Side-chain changes in a minibinder against a Paracoccus homiensis protein

The target was a putative sensory transduction regulator from Paracoccus homiensis, possibly a single domain of the full protein. The site lay mostly on its strands and took in nearby loops, mixing aromatic and aliphatic side chains with many charged ones. All structures and binding outcomes described here were computed, and none was measured.

Target sequence: MRSIVASLCLASLTAFGAAAQVPGDADVIEILMQERGFAVQRSIDQFGDPQIRSQIDGTRFSIYFYECAPGPCGSIQFVALFDGQPPPDPRRLNSWNRDFRFAKTYADRSGDVVVEMDVSLTDDGIGRNNFYDILDRWRVTLAEFRRYHNR

Starting binder, 92 residues: QKESRKERKKRFYREEFREFREYLRSLKESGFGEVDEEFGEEVEKALEALDAFEENLDSMDDDELDFLDFLGFYRKMDYEFARFYLKYFEER

Predicted structure:
Amino acid sequence: MRSIVASLCLASLTAFGAAAQVPGDADVIEILMQERGFAVQRSIDQFGDPQIRSQIDGTRFSIYFYECAPGPCGSIQFVALFDGQPPPDPRRLNSWNRDFRFAKTYADRSGDVVVEMDVSLTDDGIGRNNFYDILDRWRVTLAEFRRYHNR
Amino acid sequence: QKESRKERKKRFYREEFREFREYLRSLKESGFGEVDEEFGEEVEKALEALDAFEENLDSMDDDELDFLDFLGFYRKMDYEFARFYLKYFEER
């Protein structure tokens, strides 16, 4: 009786951890983003993969989905674009990349400034609280980028 | 007379589409579709998607241009090629 109860308790604890995963599924991600105050508009890209158009704190961004067939997508990418006029100093972009974690920034060839952050969500996904932390980090990243680059 | 952001982005995308078409054609001409039929189909699908991008570009407004994920489109293809290359050639 005692051994069976102890075994069930341990198995239950392990199962809780696994059951909280967030997969690369736009329906799931949409709900979680809305719960955290993000605007969500769904679309489909030219490959038939999901896209999310979003906004937080007045900053527009997209989420692109990769490795989507078959099953849940293997990764997602948060992307924000800023008008690159006046042209940014590449040394300031490099310094921001050195000094800030998680996201990267660069000027594209059109002169727009890109801020992007990738998240791997393979078959295992990630924990729900981990995903909420990713959303919070993205929100902070956008705010810091706007302030640092006067955007 | 200064180029608007919309005009700048359209000029940028025309250049990017041209370069990317050359890349996709080089993948097709290299015969990788003979090695892996599914990869060959992805190259053809990308060429078709690129045609659609070019056809619609002139009529796009600022919002459509801001949410046009050409870099994501390029990266999906480049990632698929890197995976193909690792599968067939890295072990040599």

The binder initially met the target with three helices and a loop. Helix 1 faced target D83 and the stretch from R109 to D112, helix 2 faced Q46 and F47, and helix 3 lay across the strands. Each step changed the current lead, the best design so far, and was compared with it. Changed positions always refer to the binder.

The first step changed D to Q at position 63, F to E at 67 and R to A at 75, with an essentially neutral predicted effect. In the loop, Q63 exchanged a salt bridge to target R60 for contact with R53. In helix 3, E67 formed a salt bridge with R53, which F67 had lain against. A75 gave up bonds to target Y106 and E116 but also removed a positive charge near K104. Gains and losses may have cancelled, and the starting design remained the lead.

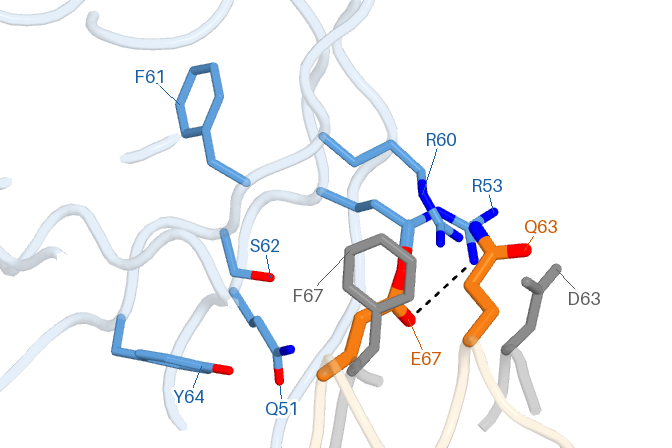
F to E at 67 and D to Q at 63 near target Q51, R53 and R60, with old side chains gray, new ones orange and target residues blue. In every panel, a dashed line is a polar contact in that particular model; the text goes by what most predictions agree on, which may be fewer bonds.

Next, F to L at position 53 was predicted to stabilize the complex. Both side chains rested against target Q46 from helix 2. Binder A49 gained contact with target F47, while binder K76 lost its salt bridges to D45 and D49. Leucine may have let the helix settle differently, but the contacts offered no clear explanation. L53 was carried forward.

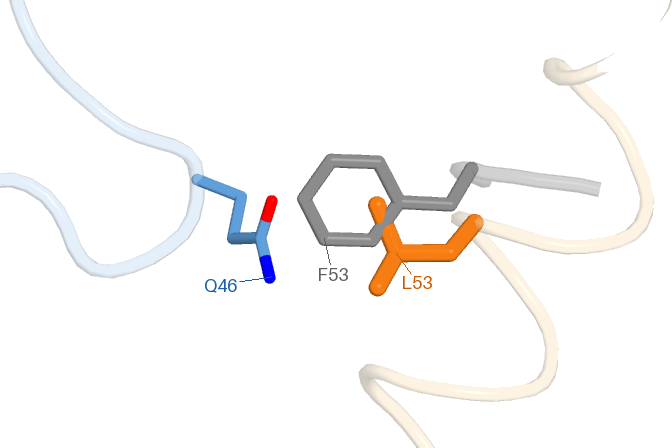
F to L at 53 beside target Q46.

Combining R to E at position 8, E to K at 16 and L to F at 53 was computed to be strongly unfavorable, and no reliable binding arrangement emerged. In helix 1, R8 had formed salt bridges with target D83 and D112, and E16 had touched R109. Both charge reversals probably set like charges together, though neither was separated from the return to F53.

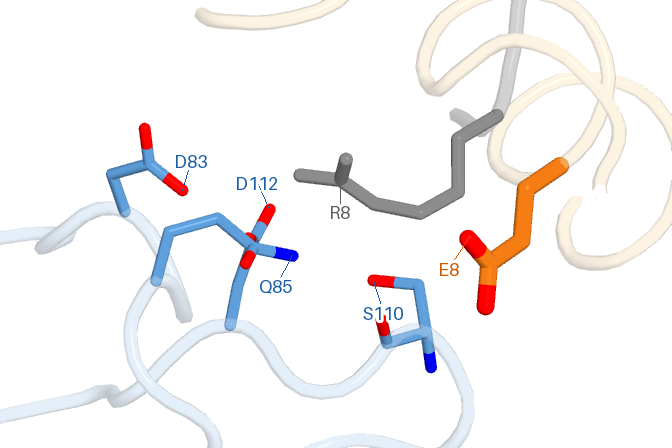
R to E at 8 with target D83, Q85, S110 and D112.

In step 4, L to E at position 68 and G to H at 72 were predicted to destabilize the complex greatly, leaving the binder's placement uncertain. Both old residues, in helix 3, had only grazed the target, L68 at Q46 and Y64, and G72 at Y66. Either the added charge or the added bulk could have been responsible.

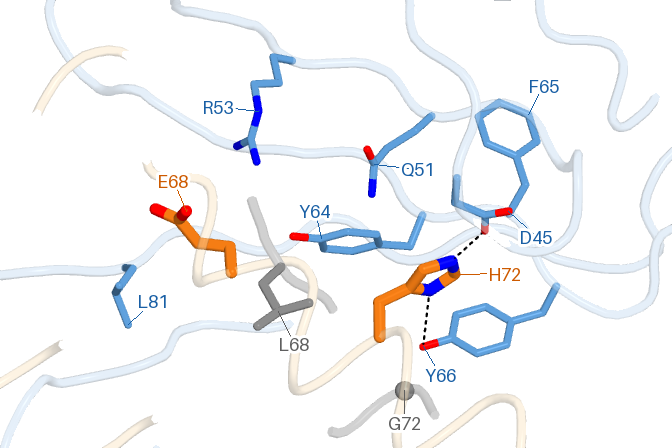
L to E at 68 and G to H at 72 near target R53, Y64 and Y66.

Changing R to H at position 5 and F to D at 67 was also computed to be very unfavorable, with no dependable model of the complex. R5 had paired with target D112, a role poorly suited to a shorter, mostly neutral histidine. F67 had covered R53, R60 and S62. Since glutamate at 67 had been tolerated in the first step's combination, loss of that ring was not a sufficient explanation.

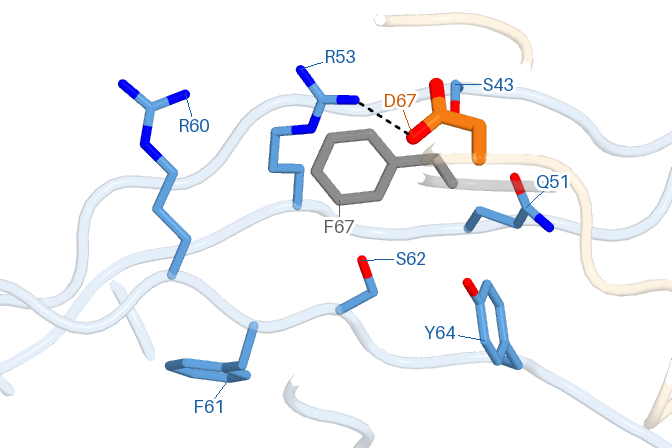
F to D at 67 with target Q51, R53, R60 and S62.

Step 6 made F to L at position 12, E to F at 16 and F to V at 67, and a large destabilization was predicted. The binder could not be placed with any certainty. F12 had lain against target R109 and S110, with E16 also at R109, so this step disturbed both that loop and the patch under F67. The individual costs were unresolved.

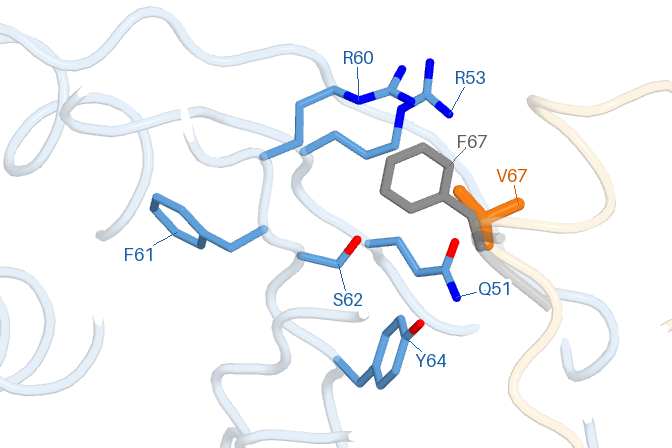
F to V at 67 with target R53, R60 and S62.

Together, L to E at position 68, L to H at 71 and E to L at 80 were predicted to stabilize the complex greatly. The binder shifted on the target. E68 hydrogen-bonded to target S62 and, through the backbone, to Y64. H71 left the leucine's contact with Y106 to nestle against Y64, L81 and V114 and hydrogen-bond to D108. A polar ring plausibly suited this hydrophobic patch with its acidic rim. L80 made no lasting contact. No single change could be credited, and all three entered the current lead.

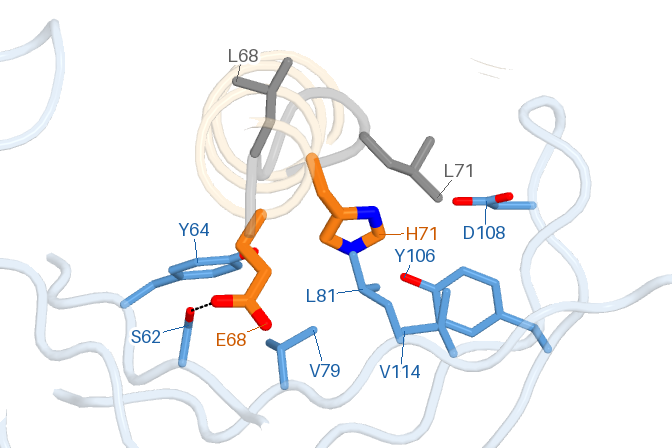
L to H at 71 and L to E at 68 with target S62, Y64, L81, D108 and V114, the old binder superimposed on the new pose.

On its own, F to D at position 12 was computed to be highly unfavorable. The ring had rested against target R109 and S110, whereas aspartate held no persistent contact, and binder R8 lost its salt bridge to D83. A broad nonpolar surface apparently served this loop better than a short acid, despite the nearby arginine.

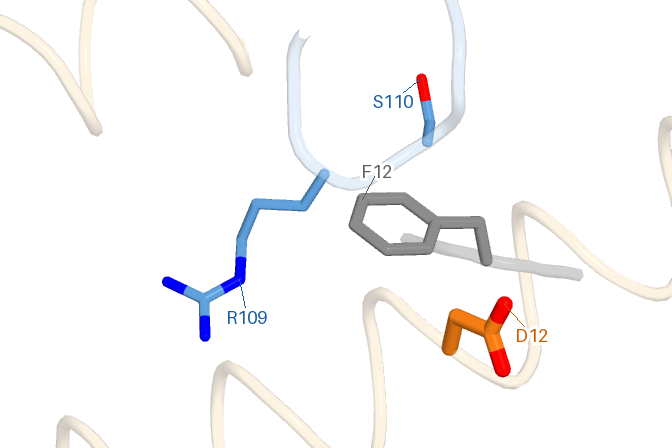
F to D at 12 beside target R109 and S110.

The pair E to V at position 64 and G to R at 72 was predicted to destabilize the complex severely. V64, in the loop, reached target L81. R72 pressed against Y64, with which glycine had made a backbone hydrogen bond, and binder E68 lost its hydrogen bonds to S62 and Y64. A long side chain at 72 may have lifted helix 3 from the strands.

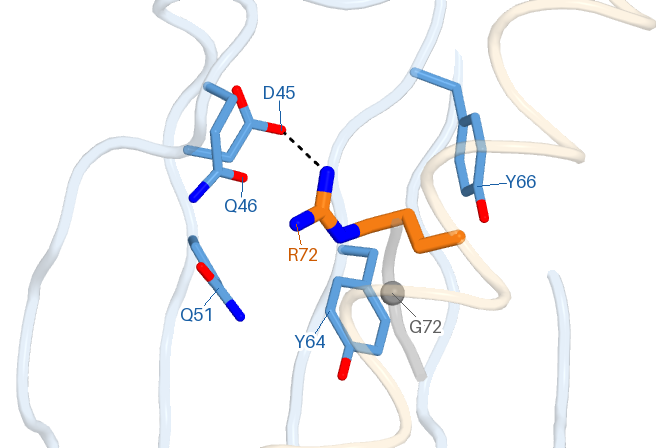
G to R at 72 with target D45, Y64 and Y66.

Step 10 introduced K to R at position 9 and L to Y at 53, which were computed to be favorable. R9 kept the salt bridge to target D112. Y53 still lay against Q46 and added a hydrogen bond to its backbone, something neither leucine nor phenylalanine side chains can form. Binder A52 also reached Q46 and Y79 bonded to target E67, although H71 lost its bond to D108. The hydroxyl may have helped, but it was not tested alone. Both changes joined the current lead.

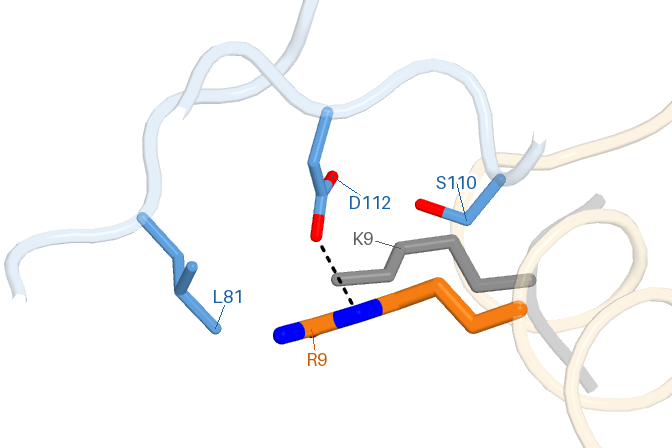
K to R at 9 with target L81, S110 and D112.

With F to E at position 12, A to T at 49 and E to L at 68, the complex was predicted to be much less stable. E12 still touched target R109 and S110, but T49 kept only F47 of the Q46 and F47 pair. L68 lost contact with R53 and the backbone bond to Y64. Any of the three could have contributed.

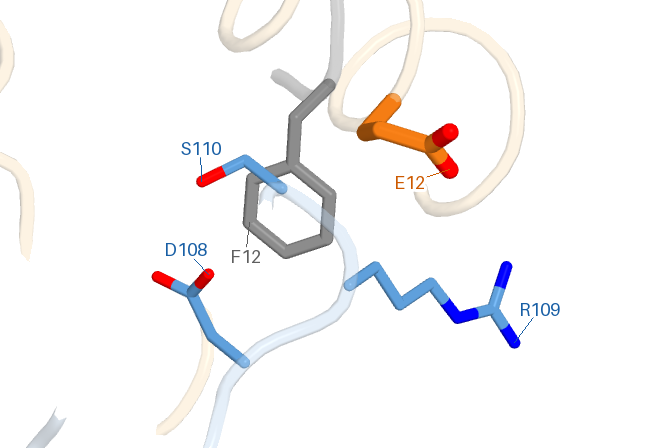
F to E at 12 with target D108, R109 and S110.

The next step, R to I at position 8, Y to F at 13 and G to H at 72, was computed to be markedly unfavorable and yielded no trustworthy arrangement. Isoleucine could not replace the salt bridge from R8 to target D83, and histidine added bulk beside Y64. Binder Y13 had not been steadily engaged, making it a less likely cause.

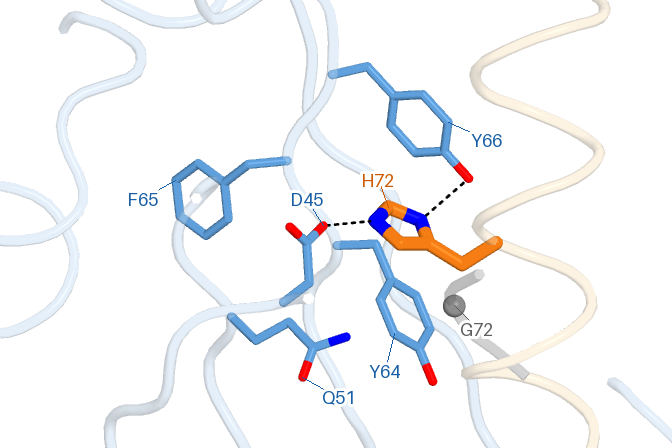
G to H at 72 with target D45, Y64 and Y66.

The single change D to Q at position 66 was predicted to destabilize the complex substantially. This loop residue traded a salt bridge with target R53 for a hydrogen bond to R60, and binder H71 and Y79 lost contact with target Y64 and Y66, respectively. The negative charge probably helped hold helix 3 in position.

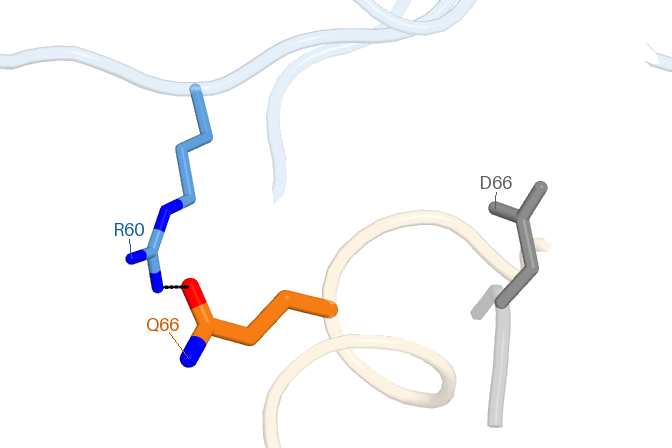
D to Q at 66 near target R60, with the old binder overlaid on the new pose.

In step 14, R to I at position 8, E to L at 64 and G to H at 72 were computed to be very unfavorable. L64 reached target L81 and F82, and H72 hydrogen-bonded to D45. However, I8 lost the arginine's hold on D83 and Q85, and helix 2 lost contacts with Q46 and F47. The new interactions evidently did not compensate.

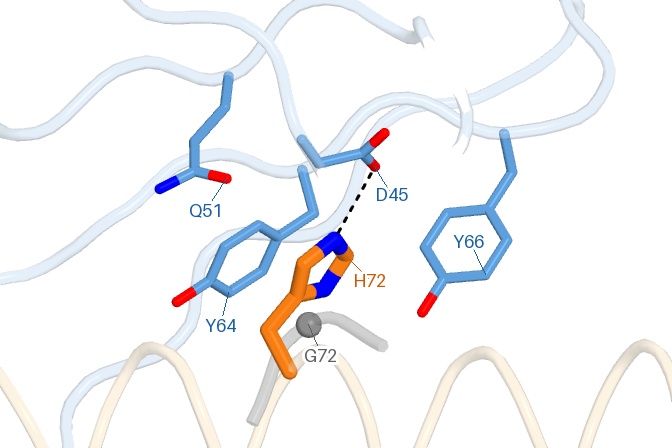
G to H at 72 with target D45, Q51, Y64 and Y66.

Changing F to E at position 12, E to L at 64 and D to E at 69 was predicted to destabilize the complex strongly. L64 touched target L81, F82 and D83, and E69 swapped a hydrogen bond to Q51 for a salt bridge with R53. Meanwhile, binder R5 and R8 lost their salt bridges to D112 and D83, suggesting that helix 1 had been disturbed.

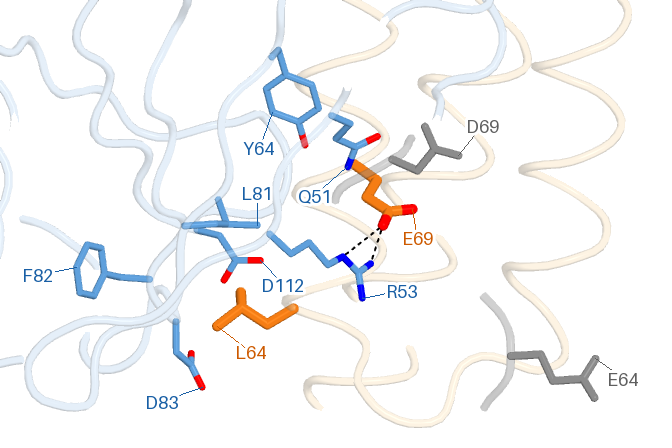
D to E at 69 and E to L at 64 with target Q51, R53, L81, F82 and D83.

For F to E at position 12 with E to Q at 16, the computed effect was highly unfavorable. Both new residues touched target R109, but the salt bridge from E16 was gone and E12 formed none in its place. Proximity to R109 thus seemed a poor substitute for an aromatic ring and a well-placed acid.

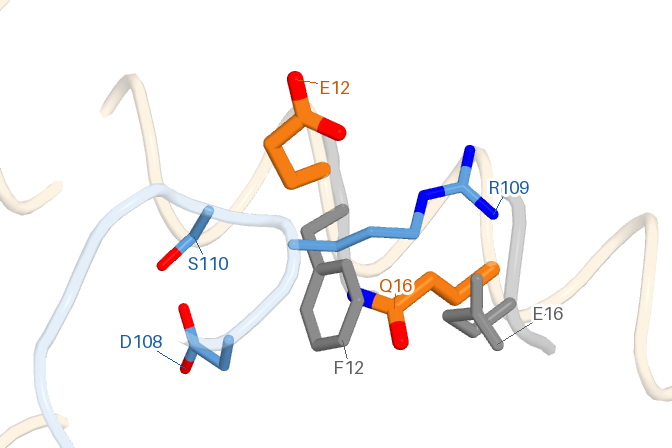
F to E at 12 and E to Q at 16 with target D108, R109 and S110.

Two loop changes, E to L at position 64 and L to D at 65, were predicted to destabilize the complex greatly. Neither position had held a stable contact before. L64 now touched target L81 and D65 paired with R60, but binder D66 lost its salt bridge to R53. The new contacts may have pulled the loop out of register.

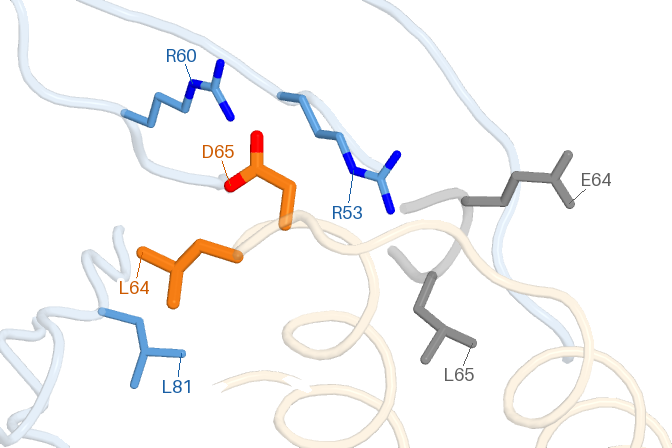
L to D at 65 and E to L at 64 with target R53, R60 and L81, the old binder aligned to the new pose.

In step 18, G to H at position 72 alone was computed to be strongly unfavorable. Where glycine had merely brushed target Y64, histidine touched D45, Y64 and Y66 and hydrogen-bonded to D45 and Y66. Yet binder H71 lost Y64, A49 lost F47 and A52 lost Q46. A side chain here probably prevented a close approach, consistent with every earlier replacement of G72.

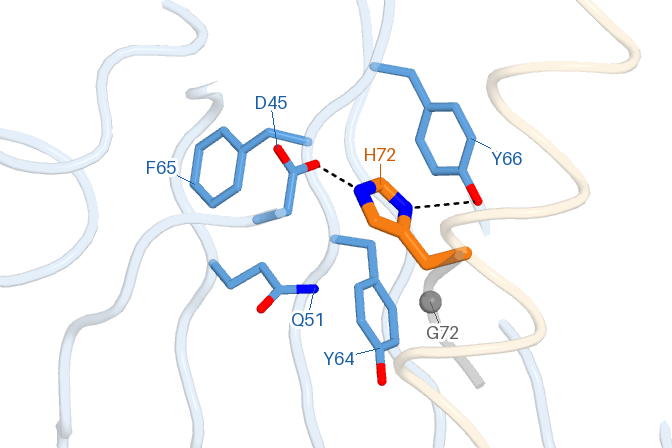
G to H at 72 among target D45, Y64, F65 and Y66.

The best design came from step 10. It carried R9, Y53, E68, H71 and L80, had a confidently modelled interface, and was predicted to form a much more stable complex than the starting binder.

Final binder: QKESRKERRKRFYREEFREFREYLRSLKESGFGEVDEEFGEEVEKALEALDAYEENLDSMDDDELDFEDFHGFYRKMDYLFARFYLKYFEER

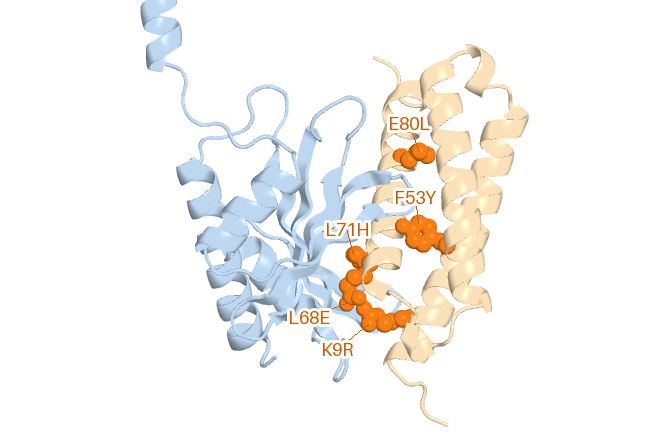
The whole final complex, with the target pale blue, the binder pale orange and side chains differing from the start as orange spheres.

For this target, the predictions favored an aromatic ring at binder position 12 against R109 and S110, glycine at 72 over Y64, and an acid at 66 facing R53, each supported by a single change. Evidence from combined changes favored positive residues at 5, 8 and 9 toward target D83 and D112, glutamate at 16 toward R109, tyrosine at 53 against Q46, glutamate at 68 near R53 and Y64, and histidine at 71 against Y64, L81 and V114. Binder K76 and Y79 completed the modelled interface around target D45, D49, Y66 and E67, but were never varied.

The predictions argued against acids at 12, large side chains at 72 and neutralizing 66. Replacing R8 or making position 64 hydrophobic also fared poorly, though only in combinations. Extra local contacts were repeatedly predicted to be of no net benefit when they came at the expense of those that seated the helices.